Scientist: The target is Tpau_2998 from Tsukamurella paurometabola: MQPVESSAIEAAGYDPAEQILALRFTGGATYLYYEVPPEVFDDLLAAESTGRFVNGIVKPRFRAVAL

The starting antibody Fv is: VH: QVQLVQSGAEVKKPGASVKVSCKASGYTSDDRTMNWMRQAPGQGLEWMGWISLSSGSAKYADKFQGRVTFTLDTSISTAYMELSRLRSDDTAVYYCARERPGQGSDLAYWGQGTLVTVSS VL: DVVMTQSPLSLPVTLGQPASISCRSSQSLLNRFGGTFLHWYLQKPGQSPQLLIYKVSNRASGVPDRFSGSGSGTDFTLKISRVEAEDVGVYYCMQLLNGLITFGQGTKLEIK

Modelled complex:
């Protein structure tokens, strides 16, 4: 997990072998997203707004579970 | 409270297709999925796949890839599962199920099941 | 695919006695980020499955405290401290490791 500059997202982690994206939200809840291509993680880190990227790209496309 | 109501029992011949509906009552968030399972008579539960209720993106278990299609009609809060090229071993009760809000994995809400009988 | 193996497959129990059901996965259900998504369901005769235990050890709403879950890695256990007549049915473990769901074969609990 690495820090992210966002008011909604505290940290992001990625497992390239299993293609799992982990997002820790403000407030401490962590969600795992499955079958996430590595380019999506790269785009997340490069996004102008991480929060808008997560809501617009990640949440609609990938199954999520809460830790 | 969320309720899932499925369409009625069906009798089909081998080679046909069947389409089962699952209507949700109650509020659904954009982050939820609909999962489909089946259970052959006297057998265990088998996961068929899931569909995102917000985007319509679907994932199918390998065993069913190429024969099953999940669709949505969001205007009437209804998900559909269609299974094609039916065989006698597709005879089963088919279930839709959904997770609790914010969980994503724990299939807390189940439909009543739809018996599909495939016989010659 | 993760294979879930339950034992026993048939479990006759005397009323008031404890029961224990094992679920073993073909690979560890612990992911790199520390989650274990192992759940237990009860399917009573003629009914749809109902959630009993989620995330290894958490009882679902309305589930009596005589039900408990434990385990880690590849080995998981559901225990009933005192079996009652309403506990009859088939118990399933379920996993979600890599976005795919698989169920155990089921354990049929009967009163003998």
């Amino acid at each position: 997990m690495q820090p992210v500059e966002s008011s909604a997202i505290e940290a992001a982690g990625y497992d390239p072998a299993e293609q799992i994206l982990a997002l820790r939200f403000t407030g401490g809840a962590t969600y795992l997203y499955y079958e996430v291509p590595p380019e999506v993680f790269d785009d997340l880190l490069a996004a102008e707004s991480t929060g808008r990227f997560v809501n617009g790209i990640v949440k609609p496309r990938f199954r999520a579970v809460a830790l | 409270q969320v309720q899932l109501v499925q369409s009625g029992a069906e009798v089909k011949k081998p080679g046909a297709s069947v389409k089962v509906s699952c209507k949700a009552s109650g509020y659904t968030s954009d982050d939820r999925t609909m999962n489909w399972m089946r259970q052959a008579p006297g057998q265990g539960l088998e996961w068929m796949g899931w569909i995102s209720l917000s985007s319509g993106s679907a994932k199918y278990a390998d065993k069913f890839q190429g024969r099953v299609t999940f669709t949505l009609d969001t205007s009437i809060s209804t998900a559909y599962m269609e299974l094609s090229r039916l065989r006698s071993d597709d005879t089963a009760v088919y279930y839709c199920a959904r997770e609790r809000p914010g969980q994503g994995s724990d299939l807390a809400y189940w439909g009543q099941g739809t018996l599909v009988t495939v016989s010659s | 695919d993760v294979v879930m193996t339950q034992s026993p497959l048939s479990l006759p129990v005397t009323l008031g006695q404890p029961a224990s059901i094992s679920c073993r996965s073909s690979q560890s259900l612990l992911n790199r980020f520390g989650g274990t998504f192992l759940h237990w369901y009860l399917q009573k005769p003629g009914q749809s499955p109902q959630l009993l235990i989620y995330k290894v050890s958490n009882r679902a709403s309305g589930v009596p405290d005589r039900f408990s879950g434990s385990g880690s890695g590849t080995d998981f256990t559901l225990k009933i401290s005192r079996v009652e007549a309403e506990d009859v049915g088939v118990y399933y473990c379920m996993q979600l490791l890599n976005g795919l769901i698989t169920f155990g074969q089921g354990t049929k609990l009967e009163i003998k």

Where do they meet?

Colleague: All structures and outcomes here are computed, and none is measured. Numbering is sequential along each chain; I label antibody residues heavy or light, and unlabelled ones are the target's. The heavy chain meets Glu35 and the stretch from helical Pro60 through loop residue Arg63 to Ala66. The light chain covers strands bearing Asp15, Ile20, Leu32, Tyr34 and Val65. Each candidate is compared with the reference, the best design so far.

Scientist: Take phenylalanine in place of heavy Asn35, valine in place of heavy Ser52 and asparagine in place of heavy Lys59. Is that a stronger binder?

Colleague: No, it is predicted to bind about as well. Both hydrophobic side chains rest against Arg63, but a hydrogen bond to it goes, and the Glu35 salt bridge becomes a hydrogen bond. The trades may cancel.

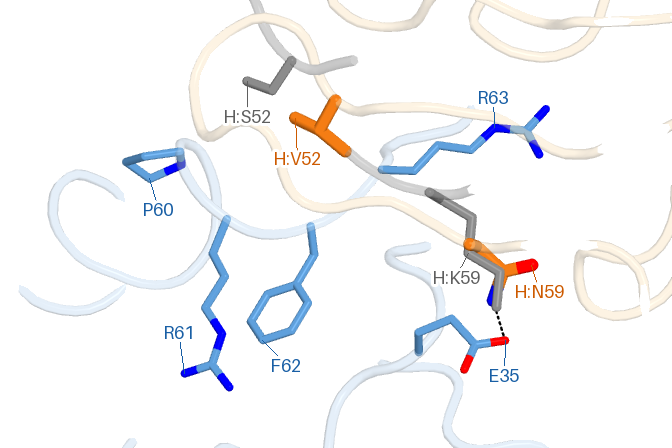
Heavy Lys59 to asparagine and heavy Ser52 to valine near Glu35 and Arg63, with old side chains gray, new ones orange and target residues blue. Throughout, dashed lines are the polar contacts of just the one model drawn; the discussion ignores those that don't recur across predictions.

Scientist: What about tyrosine in place of heavy Thr33 and lysine in place of light Leu97?

Colleague: Improvement, predicted to be large, making this the reference. Where threonine hardly reached Arg63, tyrosine lies against it and hydrogen-bonds to the Ala64 backbone. Heavy Glu99 gains a salt bridge to Arg63, while the lysine only grazes Glu18. Aromatic rings suit arginine's flat, charged end, though neither swap is tested alone.

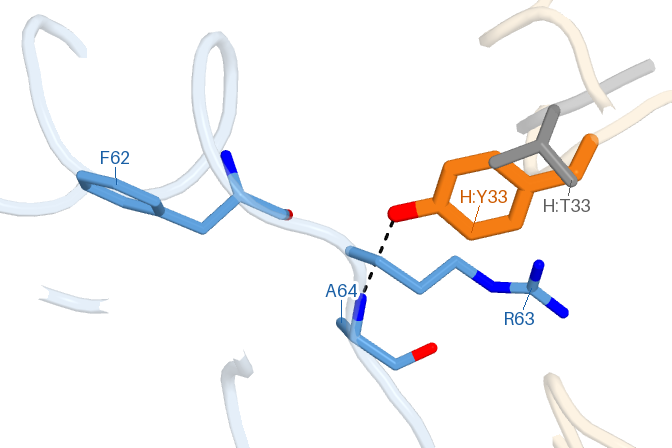
Heavy Thr33 to tyrosine, beside Phe62, Arg63 and Ala64.

Scientist: Would valine in place of heavy Ser57, phenylalanine in place of heavy Gly102 and methionine in place of light Asn98 hurt the grip?

Colleague: No, predicted binding holds steady, and the reference stays. Serine's hydrogen bond to the Pro60 backbone disappears, and all three new side chains merely skim the target, apparently adding little.

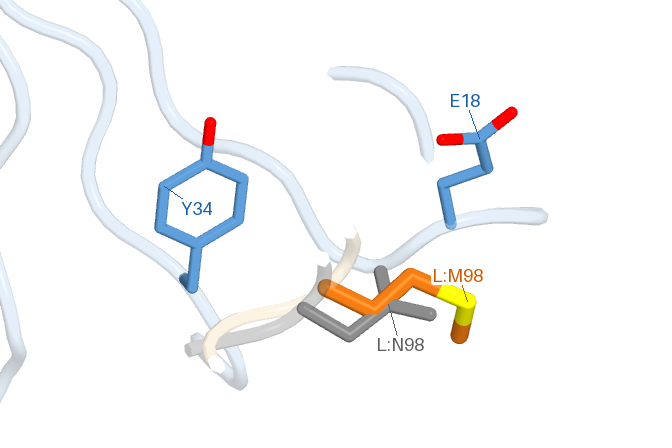
Light Asn98 to methionine, near Glu18 and Tyr34.

Scientist: Do threonine in place of heavy Asp30, glycine in place of heavy Arg32 and threonine in place of light Asn98 leave binding unchanged?

Colleague: Yes, essentially unchanged in the prediction, so the reference stands. Neither heavy position holds a steady contact before or after, and the light one remains at the fringe.

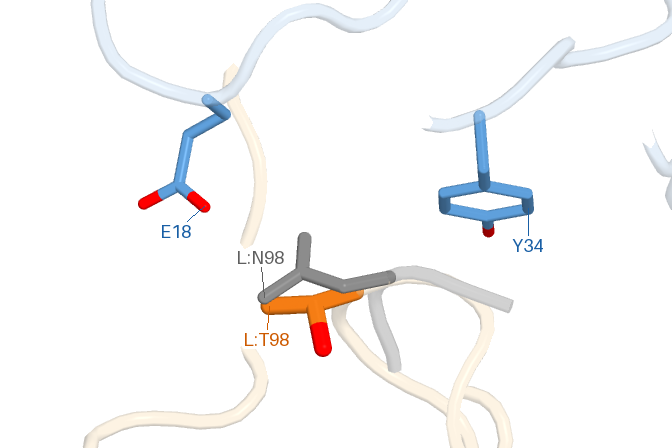
Light Asn98 to threonine, near Glu18 and Tyr34.

Scientist: How does a candidate with asparagine in place of heavy Ser52, serine in place of heavy Gln103 and threonine in place of light Asn98 stack up?

Colleague: Ahead on predicted binding, and it becomes the reference. At positions previously making little contact, asparagine hydrogen-bonds to the target's Lys59 backbone and serine pairs its backbone with Ala66's. Heavy Asn35 also regains its Arg63 bond. The threonine stays peripheral, so these bonds plausibly explain the gain.

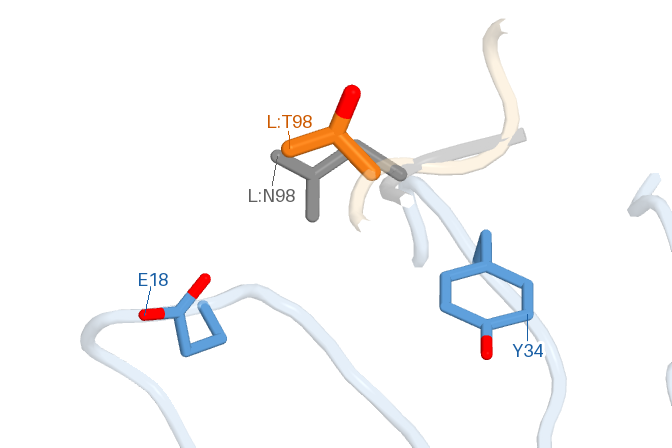
Light Asn98 to threonine, with Glu18 and Tyr34 alongside.

Scientist: Is tyrosine in place of heavy Asn35, with histidines in place of light Arg32 and light Gly99, an upgrade?

Colleague: No, a large predicted downgrade. Light His32 loses arginine's salt bridge to Asp15, although light His99 reaches Glu35. Tyrosine still bonds to Arg63, but heavy Tyr33 and heavy Asn52 lose their bonds to the target backbone, perhaps displaced by added bulk.

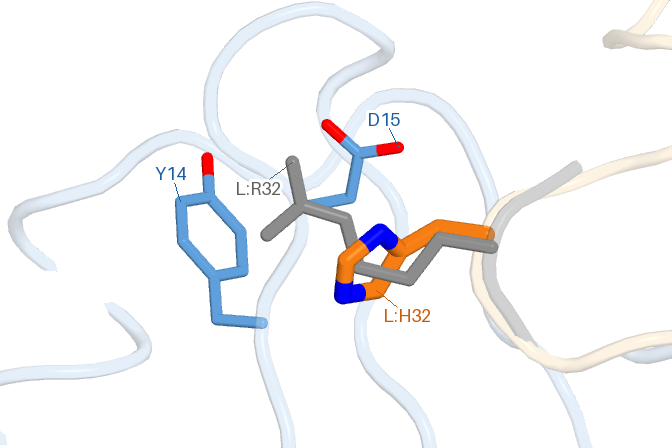
Light Arg32 to histidine, beside Tyr14 and Asp15.

Scientist: Do glycine in place of heavy Arg32, tyrosine in place of heavy Ser57 and arginine in place of light Leu100 make a stronger binder?

Colleague: Yes, stronger as modelled, and all three carry forward. Tyrosine leans on Arg61, which serine only brushed. Arginine forms a salt bridge with Glu35, where leucine had no stable contact. Longer reach may help at both positions; the glycine stays out of contact.

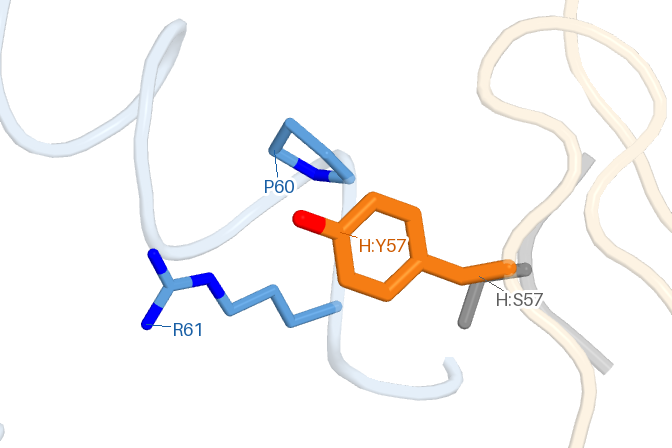
Heavy Ser57 to tyrosine, beside Pro60 and Arg61.

Scientist: A verdict on valine in place of light Phe37, tyrosine in place of light Leu96 and valine in place of light Lys97?

Colleague: Decline, by prediction. Light Val37 gives up phenylalanine's packing against Leu32 and Val65, probably leaving that hydrophobic patch poorly covered. Lysine's salt bridge to Glu18, present in the reference, also goes. Tyrosine keeps leucine's partners.

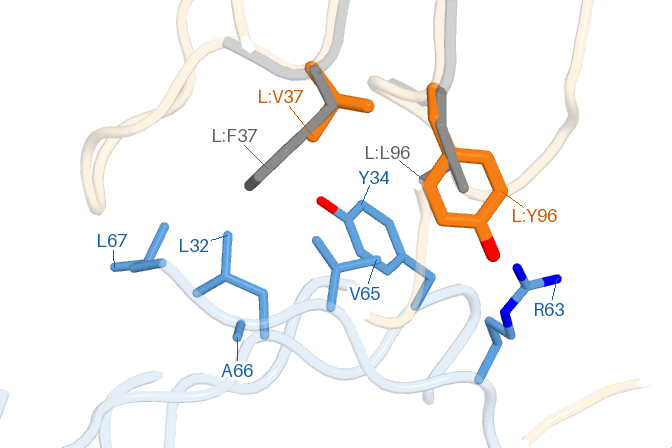
Light Leu96 to tyrosine and light Phe37 to valine, around Leu32, Tyr34 and Val65.

Scientist: Would threonine in place of heavy Tyr33, glutamate in place of heavy Gly102 and valine in place of heavy Ser105 hurt?

Colleague: Yes, binding is expected to weaken. Threonine loses the ring's contact with Arg63 and its bonds to the Phe62 and Ala64 backbones. Valine loses serine's Val65 contact, glutamate finds no partner, and the residues between them lose their backbone bonds to the target. Either loop could be responsible.

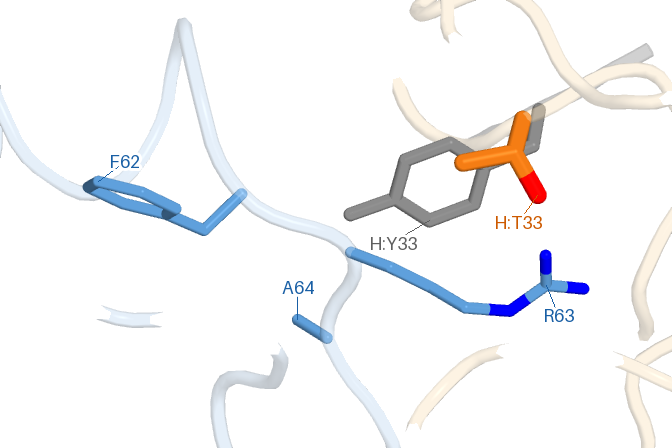
Heavy Tyr33 to threonine, beside Phe62, Arg63 and Ala64.

Scientist: With tyrosines in place of light Phe37 and light Lys97, and phenylalanine in place of light Gly99, is binding unchanged?

Colleague: No, computed binding goes down. The tyrosines add hydrogen bonds to Ala66 and Tyr34, and phenylalanine meets Glu35. However, the salt bridges to Glu18 and Glu35 both vanish, suggesting that rings poorly replace charge pairing at these acidic loops.

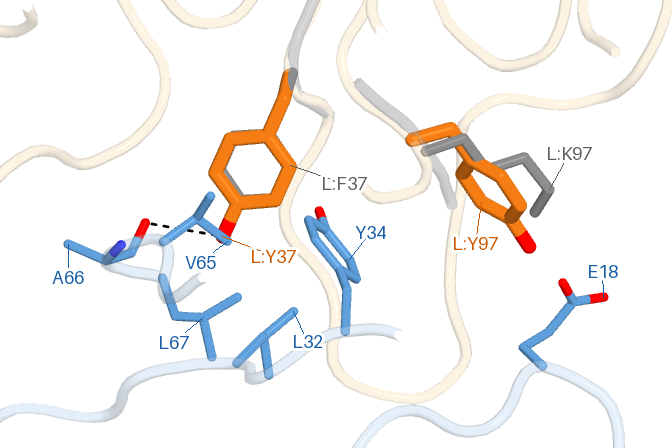
Light Phe37 and light Lys97 to tyrosines, near Glu18, Tyr34 and Ala66.

Scientist: How do leucine in place of heavy Ser103, isoleucine in place of light Gly34 and tyrosine in place of light Leu96 compare with the reference?

Colleague: Behind it in predicted binding. Leucine keeps the Ala66 backbone bond and reaches Tyr31, isoleucine remains marginal, and tyrosine adds bonds to Tyr34 and Arg63. Heavy Asn35 loses its Arg63 bond, but the contacts don't clearly explain the drop.

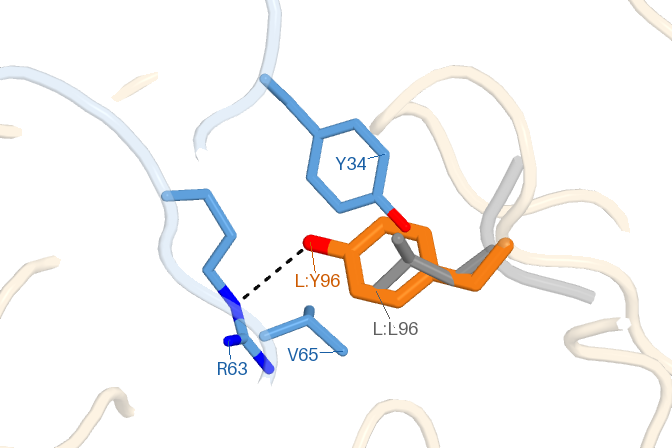
Light Leu96 to tyrosine, beside Tyr34, Arg63 and Val65.

Scientist: Are aspartate in place of heavy Asn52, glycine in place of light Arg32 and asparagine in place of light Phe33 an upgrade?

Colleague: No, a steep modelled downgrade. Phenylalanine spanned Met1, Gly13, Tyr14, Asp15, Ile20, Ala22 and Leu32; the smaller, polar asparagine retains only Leu32. Glycine abandons Asp15, and aspartate loses the bond to the target's Lys59. Uncovering the strands probably matters, though the swaps aren't separated.

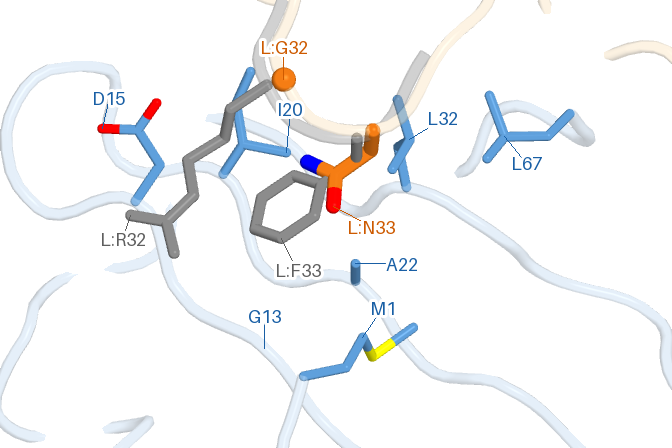
Light Phe33 to asparagine and light Arg32 to glycine, near Asp15, Ile20 and Leu32.

Scientist: Is binding stronger with valine in place of heavy Lys59, aspartate in place of heavy Gly104 and phenylalanine in place of heavy Ser105?

Colleague: No, it is predicted to be far weaker. Aspartate and phenylalanine add contacts along Arg63 to Ala66, yet glycine's backbone bond to Arg63 goes, as do the bonds from heavy Ser103 and heavy Asn35. Larger side chains may disturb this close-fitting loop. Valine, like lysine, scarcely reaches Glu35.

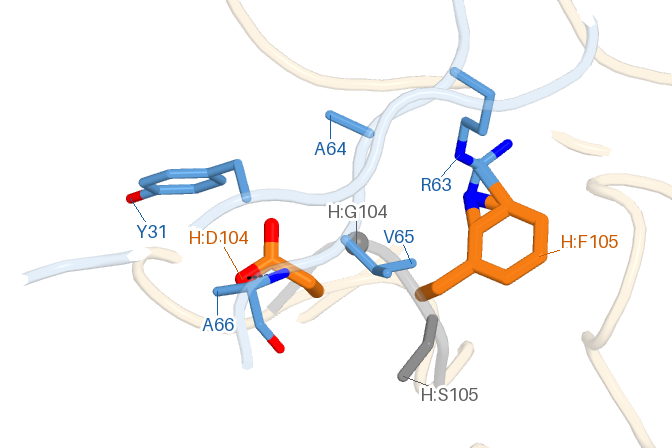
Heavy Gly104 to aspartate and heavy Ser105 to phenylalanine, along Arg63, Val65 and Ala66.

Scientist: Your verdict on serine in place of heavy Tyr33 and alanine in place of light Gly35?

Colleague: Decline, as computed. Serine loses tyrosine's Arg63 packing and its bonds to the Phe62 and Ala64 backbones, while alanine, like glycine, just brushes Leu67. As with threonine, a hydroxyl on a short side chain seems insufficient.

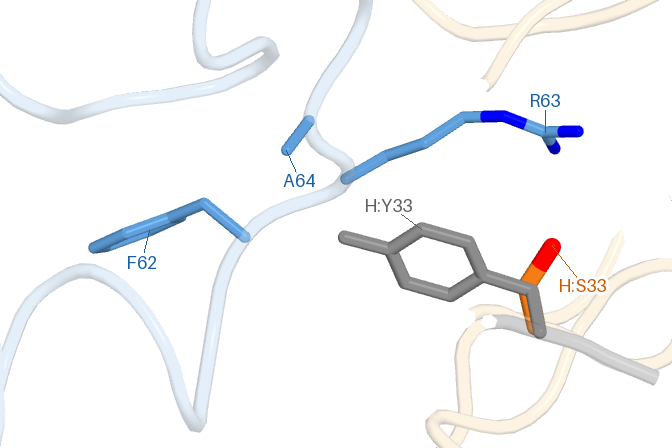
Heavy Tyr33 to serine, beside Phe62, Arg63 and Ala64.

Scientist: Would methionine in place of heavy Asn52 and alanine in place of light Lys97 loosen the grip?

Colleague: No, it is expected to hold steady. Methionine trades the bond to the target's Lys59 for packing along Pro60, Arg61 and Phe62, and alanine drops the Glu18 salt bridge. Either the packing compensates or those polar contacts contribute little.

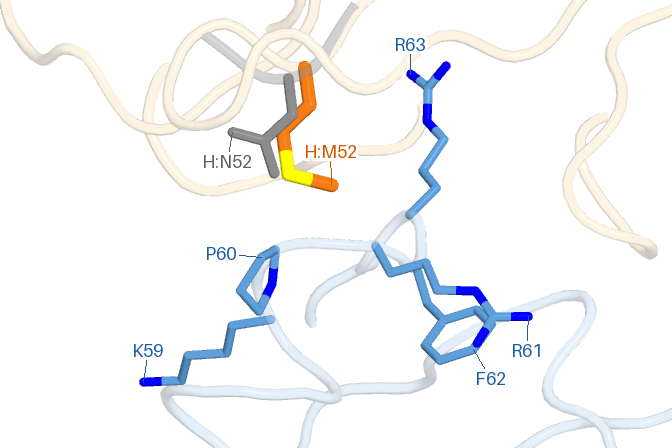
Heavy Asn52 to methionine, along target residues Lys59 to Arg63.

Scientist: Which candidate ranks best overall?

Colleague: The one with heavy Gly32, Tyr33, Asn52, Tyr57 and Ser103, plus light Lys97, Thr98 and Arg100: VH: QVQLVQSGAEVKKPGASVKVSCKASGYTSDDGYMNWMRQAPGQGLEWMGWINLSSGYAKYADKFQGRVTFTLDTSISTAYMELSRLRSDDTAVYYCARERPGSGSDLAYWGQGTLVTVSS VL: DVVMTQSPLSLPVTLGQPASISCRSSQSLLNRFGGTFLHWYLQKPGQSPQLLIYKVSNRASGVPDRFSGSGSGTDFTLKISRVEAEDVGVYYCMQLKTGRITFGQGTKLEIK

Its interface is confidently modelled, and its predicted binding is far better than the start's.

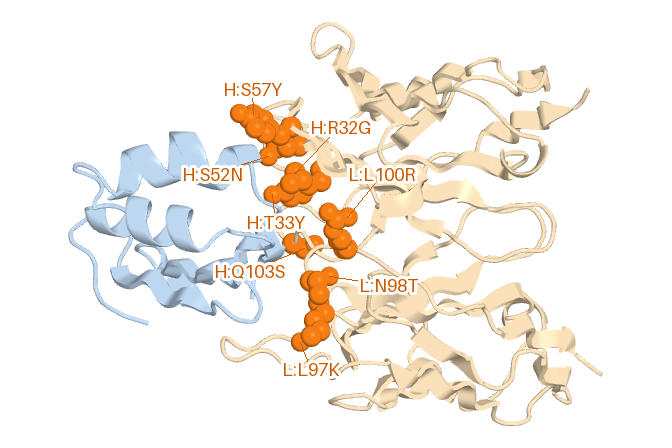
The final complex, with target pale blue, binder pale orange and side chains differing from the start as orange spheres.

Scientist: So what does this target want?

Colleague: Bearing in mind that the swaps come in groups, the predictions favor surrounding Arg63 with aromatic heavy Tyr33 and heavy Trp50, plus a hydrogen bond from heavy Asn35, while heavy Tyr57 covers Arg61. They favor small residues at heavy 103 to 105, hydrophobic light Phe33, light Phe37 and light Leu96 over the strands, and positive charge near the acidic residues, as with light Arg100 at Glu35.

Heavy 52 and light 98 appear more tolerant. The predictions argue against shrinking the central aromatics, crowding heavy 104 and 105, or putting rings at light 96 and 99, even when that adds contacts.